An exposed β-strand edge beside a greasy helical surface poses a double chemical problem: a binder must satisfy backbone hydrogen bonds while covering nonpolar side chains ringed by charges. Here that site belonged to the bacterial leucine-responsive regulatory protein.

Target sequence: MAMDALDRNLLADLAADGRISYAELGRKYGLTRVGIKARVEKLRDEGIIERFTVVINPEKIGKNVSAFFEIDVEPFSLDQLAEELSQEDVVENLYLMTGASTLHMHALLEDMGHLERFVLDRIYSKRGIIRVRTHVILRRYKSRRGGARL

Starting binder, 72 residues: MKKYDFDDFRFAFSLFKKIYYFFLKKDSLKSLSFTYDIDEDGNLTNPEIDADLPPEEEERFSRLLSLFLRRR

Folding the sequences together gives this model.
């Protein structure tokens, strides 16, 4: 919450290139490497930077099918279903939407056969599901797989 | 309301897969979804495939789904 203009600039640079060195950032902003490190550590300690990670190209690791699910659930079953689904490795995102008791879920799968097995083994067998709508994502125009950007 | 089992689901899903692979290469598919309800006894009901297909292909795949639904 107490971010200044420099903190915002550091976040933008790190979000664009998480491997940019603190020395390079220091040169860019007129600070020492140690000064930059202290600011980045503060942003991490405050939880503004949640984690450093890599963005993986799913097609290059054999994840060729992306599916979006709309799952209508009986309200009593909602918390248990959400917990169970959130533990599935293929699930990228899981949200409860306002309004009806509907979970919105994105999954990355190897192919349509994998999607079929997931639906049969992990979704169709669950109690408390009223309706499942599965949309296959045909084209990705934009994806912020690396989190928020400023 | 007609109730369906695992074999019926697999047949409907196989049609869903065929639409995906056939039309993905043609870049003519604008949407593809598969919807079903699950009743209190665990039965699949109301299976539906929605796809934005060329008109001639839409009728063909609709007939295939209709034939599947009549086998029960």
């Amino acid at each position: 919450m107490a971010m200044d203009a420099l903190d915002r600039n550091l976040l933008a640079d790190l979000a664009a290139d998480g491997r940019i060195s603190y020395a390079e950032l220091g040169r860019k902003y007129g600070l020492t490497r140690v000064g930059i490190k202290a600011r980045v550590e503060k942003l991490r300690d405050e939880g503004i930077i949640e984690r450093f990670t890599v963005v993986i190209n799913p097609e290059k690791i054999g994840k060729n099918v992306s599916a979006f699910f709309e799952i209508d659930v009986e309200p009593f079953s909602l918390d248990q279903l959400a917990e169970e689904l959130s533990q599935e490795d293929v699930v990228e995102n899981l949200y409860l939407m306002t309004g009806a008791s509907t979970l919105h879920m994105h999954a990355l799968l190897e192919d349509m056969g994998h999607l079929e097995r997931f639906v049969l083994d992990r979704i169709y067998s669950k109690r408390g599901i009223i309706r499942v709508r599965t949309h296959v994502i045909l084209r990705r125009y934009k994806s912020r797989r690396g989190g928020a950007r400023l | 309301m007609k109730k369906y089992d695992f074999d019926d689901f697999r047949f409907a899903f196989s049609l869903f897969k065929k639409i995906y692979y056939f039309f993905l290469k043609k870049d003519s598919l604008k949407s593809l979804s598969f919807t079903y309800d699950i009743d209190e006894d665990g039965n699949l009901t109301n299976p539906e495939i929605d796809a934005d297909l060329p008109p001639e292909e839409e009728e063909r795949f609709s007939r295939l789904l209709s034939l599947f639904l009549r086998r029960r």

Nothing was tested at the bench; all structures and effects on binding were model predictions.

Initially, the binder's first strand (L32 to I38) paired with target I130 to V136, while its first helix lay across target M112, L115, V119, L120 and Y124. Each step mutated the binder and was judged against the best design so far.

## Step 1: F13L+K17Q

F13L+K17Q was predicted to impair binding and was dropped. In the binder helix, leucine gave up phenylalanine's contact with target L115 and reached V119 and L120. Glutamine still touched target M112 but, being neutral, lost the salt bridge to E116. This step alone could not apportion the blame.

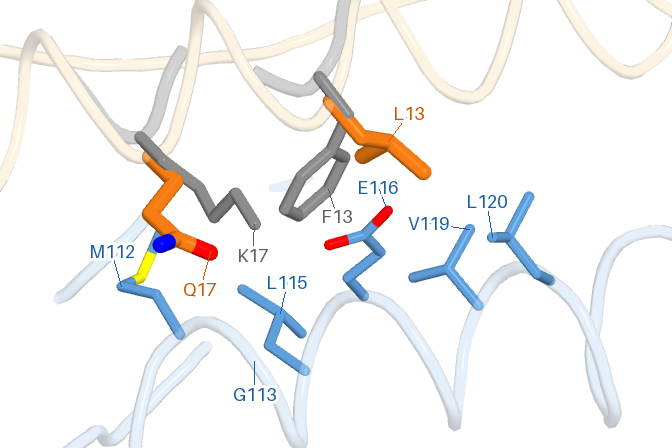
F13L+K17Q, with old side chains gray, new ones orange and target residues, including M112, L115 and E116, blue. Throughout, dashed lines are the polar contacts of just the one model drawn; the text follows the consensus of the predictions, so the two can differ.

## Step 2: L29S+K30R

With L29S+K30R, predicted affinity held level, and neither mutation was kept. Loop residue 29 let go of target L138, which residue 30 only grazed either way. Binder F23 moved against L138, perhaps compensating. The binder's K17 salt bridge and its Y21 and L32 hydrogen bonds also vanished without net cost.

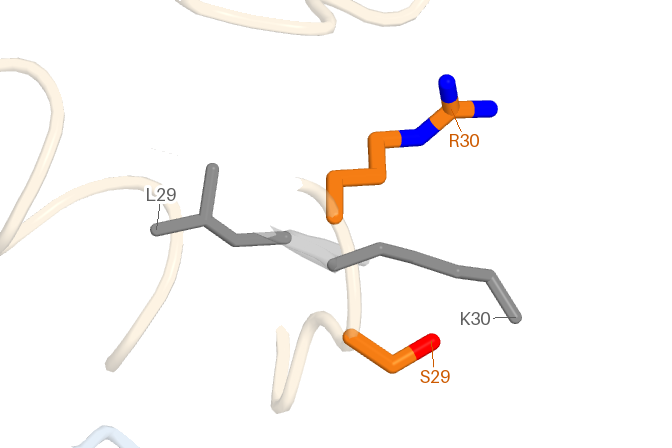
L29S+K30R, with the old binder overlaid on the new pose and no target residue near enough to draw.

## Step 3: L32T

L32T underperformed in silico and was discarded. This strand position lost its backbone hydrogen bond to target V136. Since that bond had also disappeared in step 2, the penalty more likely reflected replacing leucine with a shorter, more polar side chain.

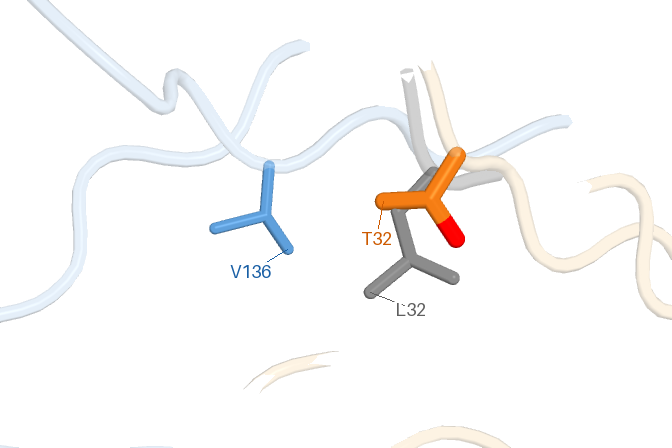
L32T beside target V136.

## Step 4: F13L

F13L alone left predicted binding about unchanged and was not adopted. Leucine traded target L115 and E116 for V119 and L120, apparently an even exchange. This suggested that step 1 had suffered from K17Q, alone or in combination.

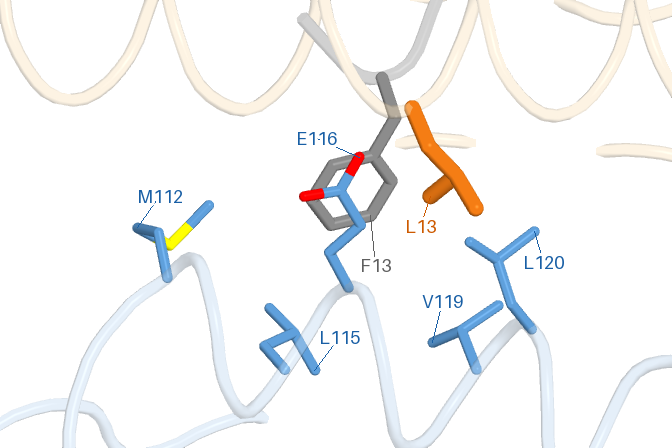
F13L among target L115, E116, V119 and L120.

## Step 5: Y20M+L32Q

Predicted affinity fell sharply with Y20M+L32Q, which was rejected. Binder Y20 had reached from the helix to target V65, M112, V136 and L138, while L32 paired with V136. The mutant could not be placed reliably, so disruption of that nonpolar cluster was only a plausible explanation.

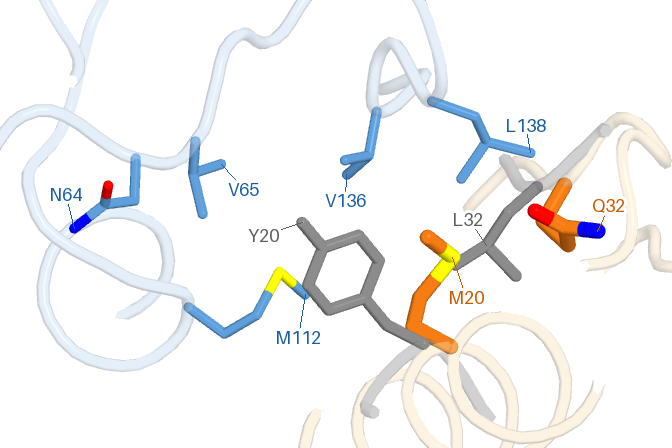
Y20M+L32Q near target V65, M112, V136 and L138.

## Step 6: F9A+L29F

F9A+L29F was expected to reduce affinity greatly and was dropped. Binder F9 had covered target V119 and L120, and binder L29 had touched L138. No trustworthy binding geometry emerged. Alanine may have left a cavity, or phenylalanine may have crowded the loop.

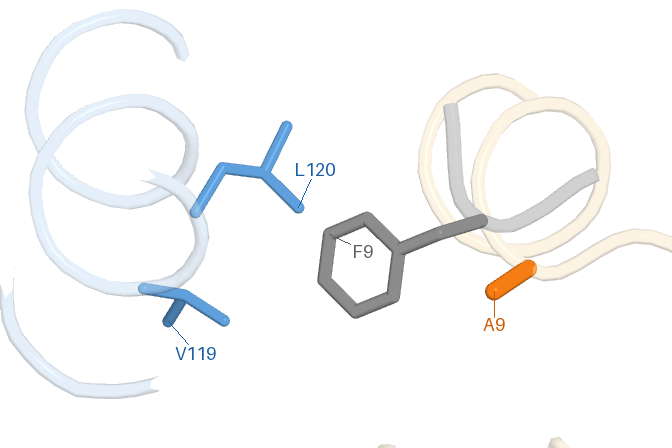
F9A beside target V119 and L120.

## Step 7: Y20F+L32V

Y20F+L32V was predicted to impair binding and was set aside. Without its hydroxyl, residue 20 lost target V65 but retained its other partners. Valine, like threonine, lost the backbone bond to target V136, hinting that hydrophobicity alone was insufficient at position 32, though either mutation could have been responsible.

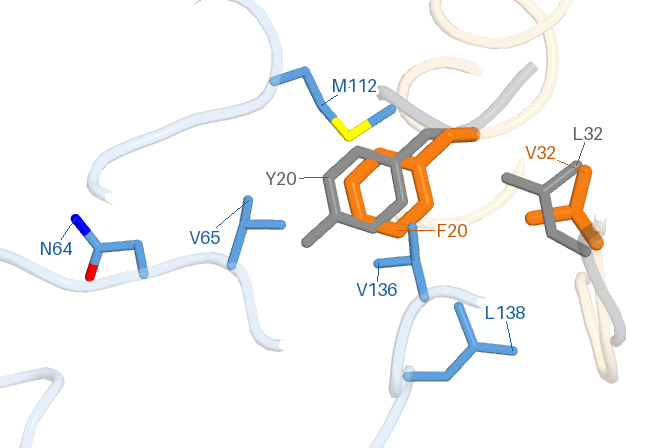
Y20F+L32V near target V65, M112, V136 and L138.

## Step 8: F11I

F11I made no appreciable difference in silico and was not kept. Neither side chain at this helix position held a lasting contact with the target, consistent with the flat result.

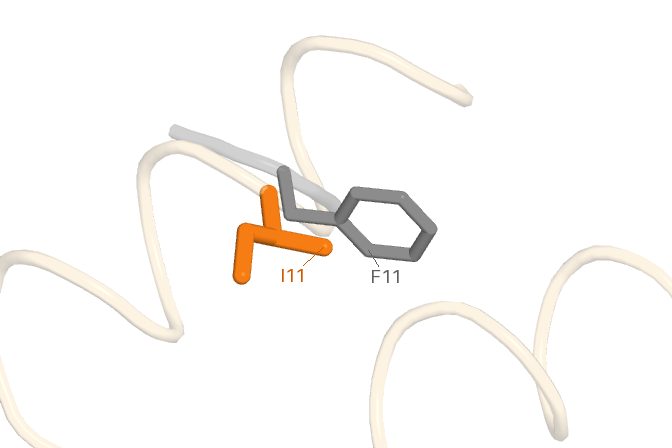
F11I, with no target residue close enough to show.

## Step 9: F9L+S14Q

Predicted affinity rose with F9L+S14Q, which became the best design so far. Leucine kept target L120 and exchanged V119 for Y124, while binder F13 picked up V119. Q14 brushed target E116, and binder K17 settled against it. A smaller hydrophobe may have let the helix seat better, but neither mutation was tested alone.

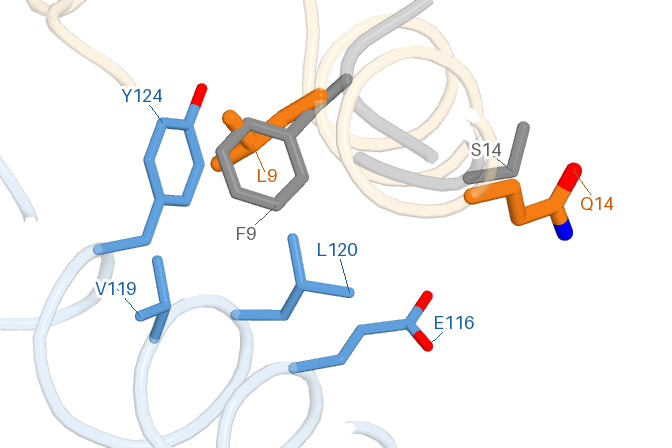
F9L+S14Q facing target E116, V119, L120 and Y124.

## Step 10: Y21F

Y21F was expected to leave affinity much the same and was not retained. This helix residue still rested on target M112 but lost its hydrogen bond to the M112 backbone, suggesting that the hydroxyl added little.

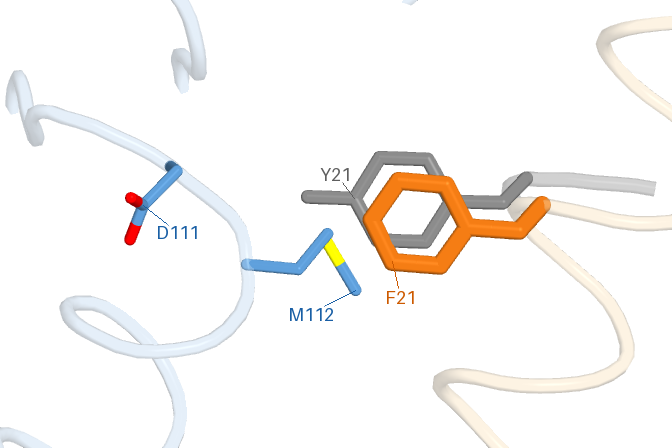
Y21F beside target D111 and M112.

## Step 11: Y21K

Y21K roughly matched the best design so far in silico, and tyrosine stayed. Lysine surrendered both the hydrogen bond and the packing against target M112, so even the ring appeared dispensable.

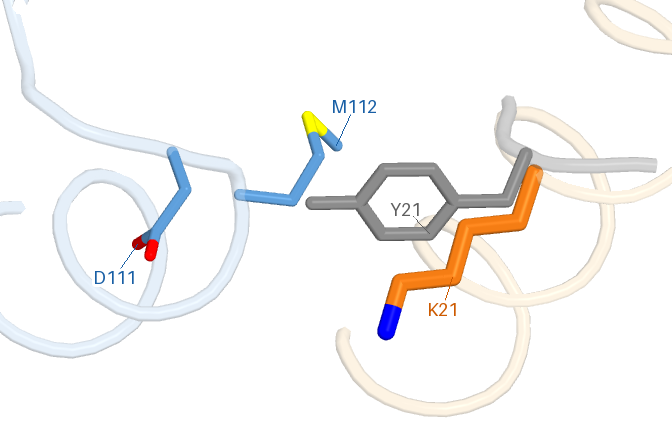
Y21K near target D111 and M112.

## Step 12: S33K

S33K was predicted to impair binding severely and was rejected. Serine had sat in the paired strand against target H135; with lysine, the binder's placement became uncertain. A long cationic side chain may have crowded H135 or been repelled by nearby target R133.

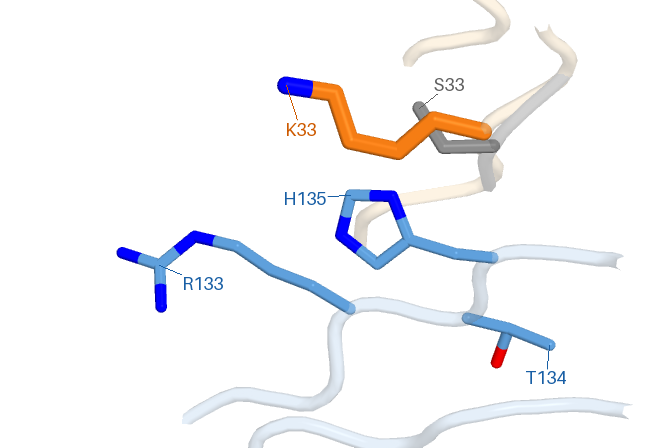
S33K opposite target R133, T134 and H135.

## Step 13: L32N+Y36W

L32N+Y36W underperformed by a wide margin in silico and was discarded. Tryptophan kept tyrosine's contacts with target V119 and V132 and added I123 and Y124. Back along the strand, asparagine lost the bond to target V136, and binder L29 released L138. Earlier results made L32N the likelier culprit, although tryptophan's bulk could have contributed.

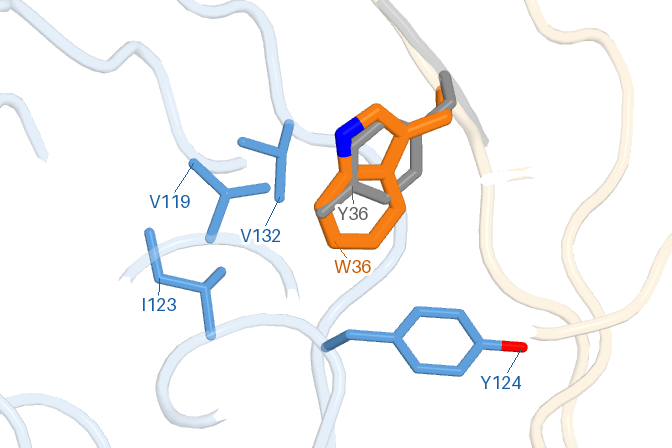
Y36W among target V119, I123, Y124 and V132.

## Step 14: F16M

F16M was expected to enhance affinity and was carried forward. Phenylalanine had pressed from the helix onto target M112 and V136, whereas methionine only skimmed them. Binder L32 now nestled against V136, so the flexible side chain may have made room for the strand. The gain came despite binder K17 losing its salt bridge to target E116.

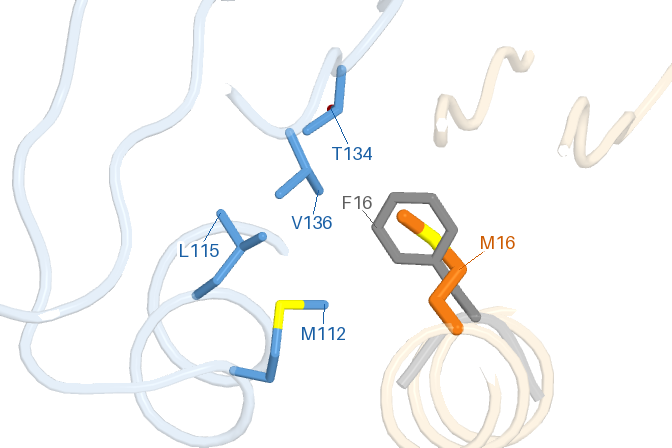
F16M near target M112, L115, T134 and V136.

## Step 15: F6R

F6R outperformed the best design so far in silico and replaced it. Arginine preserved this helix position's contacts with target L120 and Y124 and added a salt bridge to D121. Its aliphatic stem probably stood in for the ring while its charged tip met the neighboring acid.

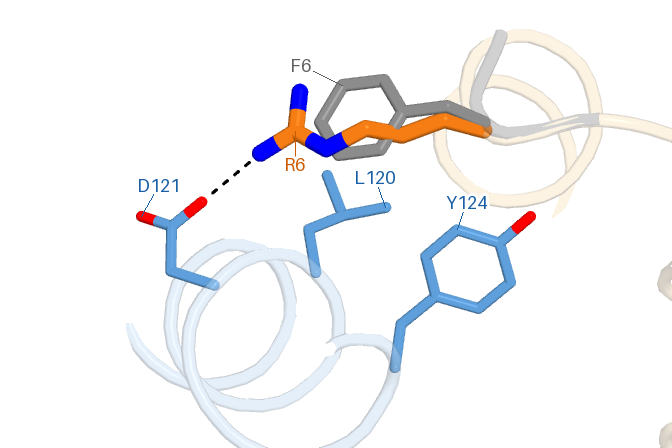
F6R beside target L120, D121 and Y124.

## Step 16: A12G

Predicted affinity hardly moved with A12G, which was not adopted. Neither residue at this helix position engaged the target consistently, and a new contact between binder F13 and target T134 brought no evident benefit.

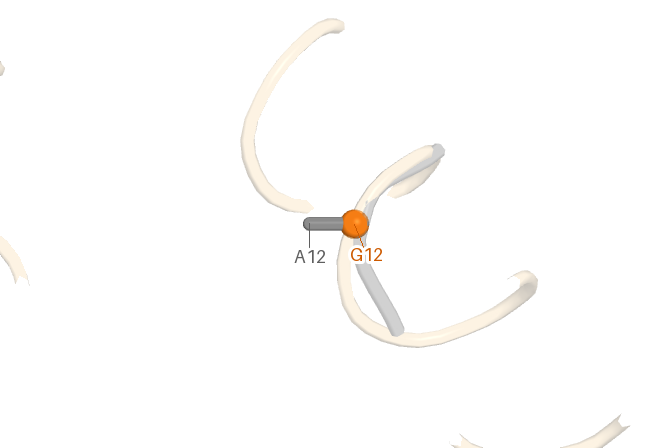
A12G, with no target residue within drawing range.

## Step 17: F13L+L44I

F13L+L44I was predicted to be about neutral and was not kept. Residue 13 traded target L115 for L120, and residue 44, in the second strand, stayed on target Y124. Binder Q14 gained a hydrogen bond to target E116 and binder M16 closed onto M112, without net advantage.

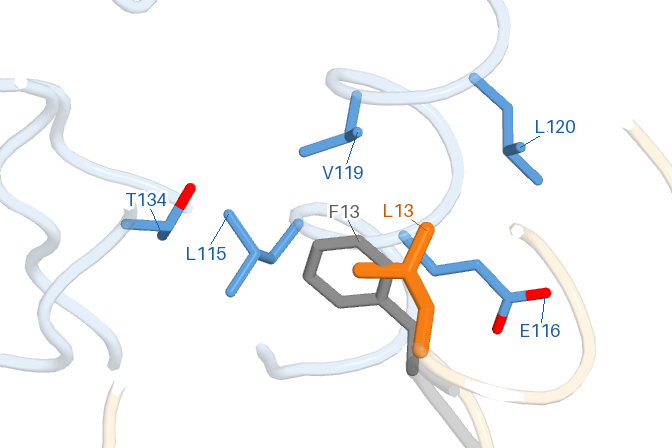
F13L among target L115, E116, V119 and L120.

## What the predictions favored

The best design overall carried F6R+F9L+S14Q+F16M. It far outperformed the starting binder in silico, with a confidently modelled interface.

Final sequence: MKKYDRDDLRFAFQLMKKIYYFFLKKDSLKSLSFTYDIDEDGNLTNPEIDADLPPEEEERFSRLLSLFLRRR

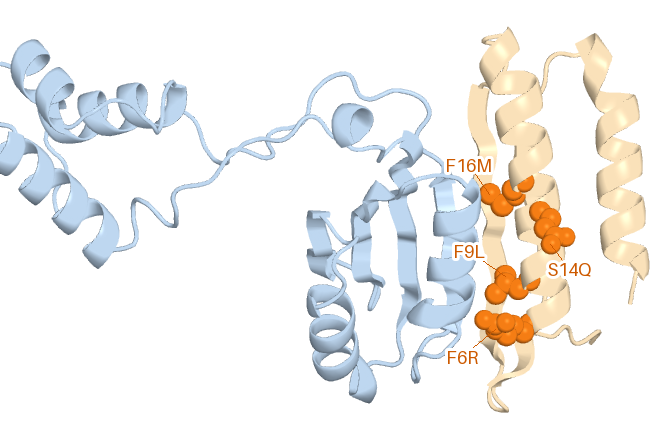
The final complex, with the target pale blue, the binder pale orange and side chains changed from the start as orange spheres.

The predictions favored a binder strand whose residues 32, 34, 36 and 38 paired with the backbone of target V136, T134, V132 and I130, with leucine at 32 and a small serine at 33. Binder D27 and D37 met target R139 and R131, though neither was varied.

On the binder helix, they favored moderate nonpolar bulk: leucine at 9 (tested only with Q14), methionine at 16, and phenylalanine or leucine at 13. Arginine at 6 suited the boundary between the greasy patch and target D121. Binder Y20 and K17 seemed worth keeping, on evidence from paired mutations only, whereas positions 11, 12 and 21 tolerated the changes tried.

The predictions argued against lysine at 33 and shorter or polar replacements for L32 and, less certainly, against alanine at 9 or phenylalanine at 29.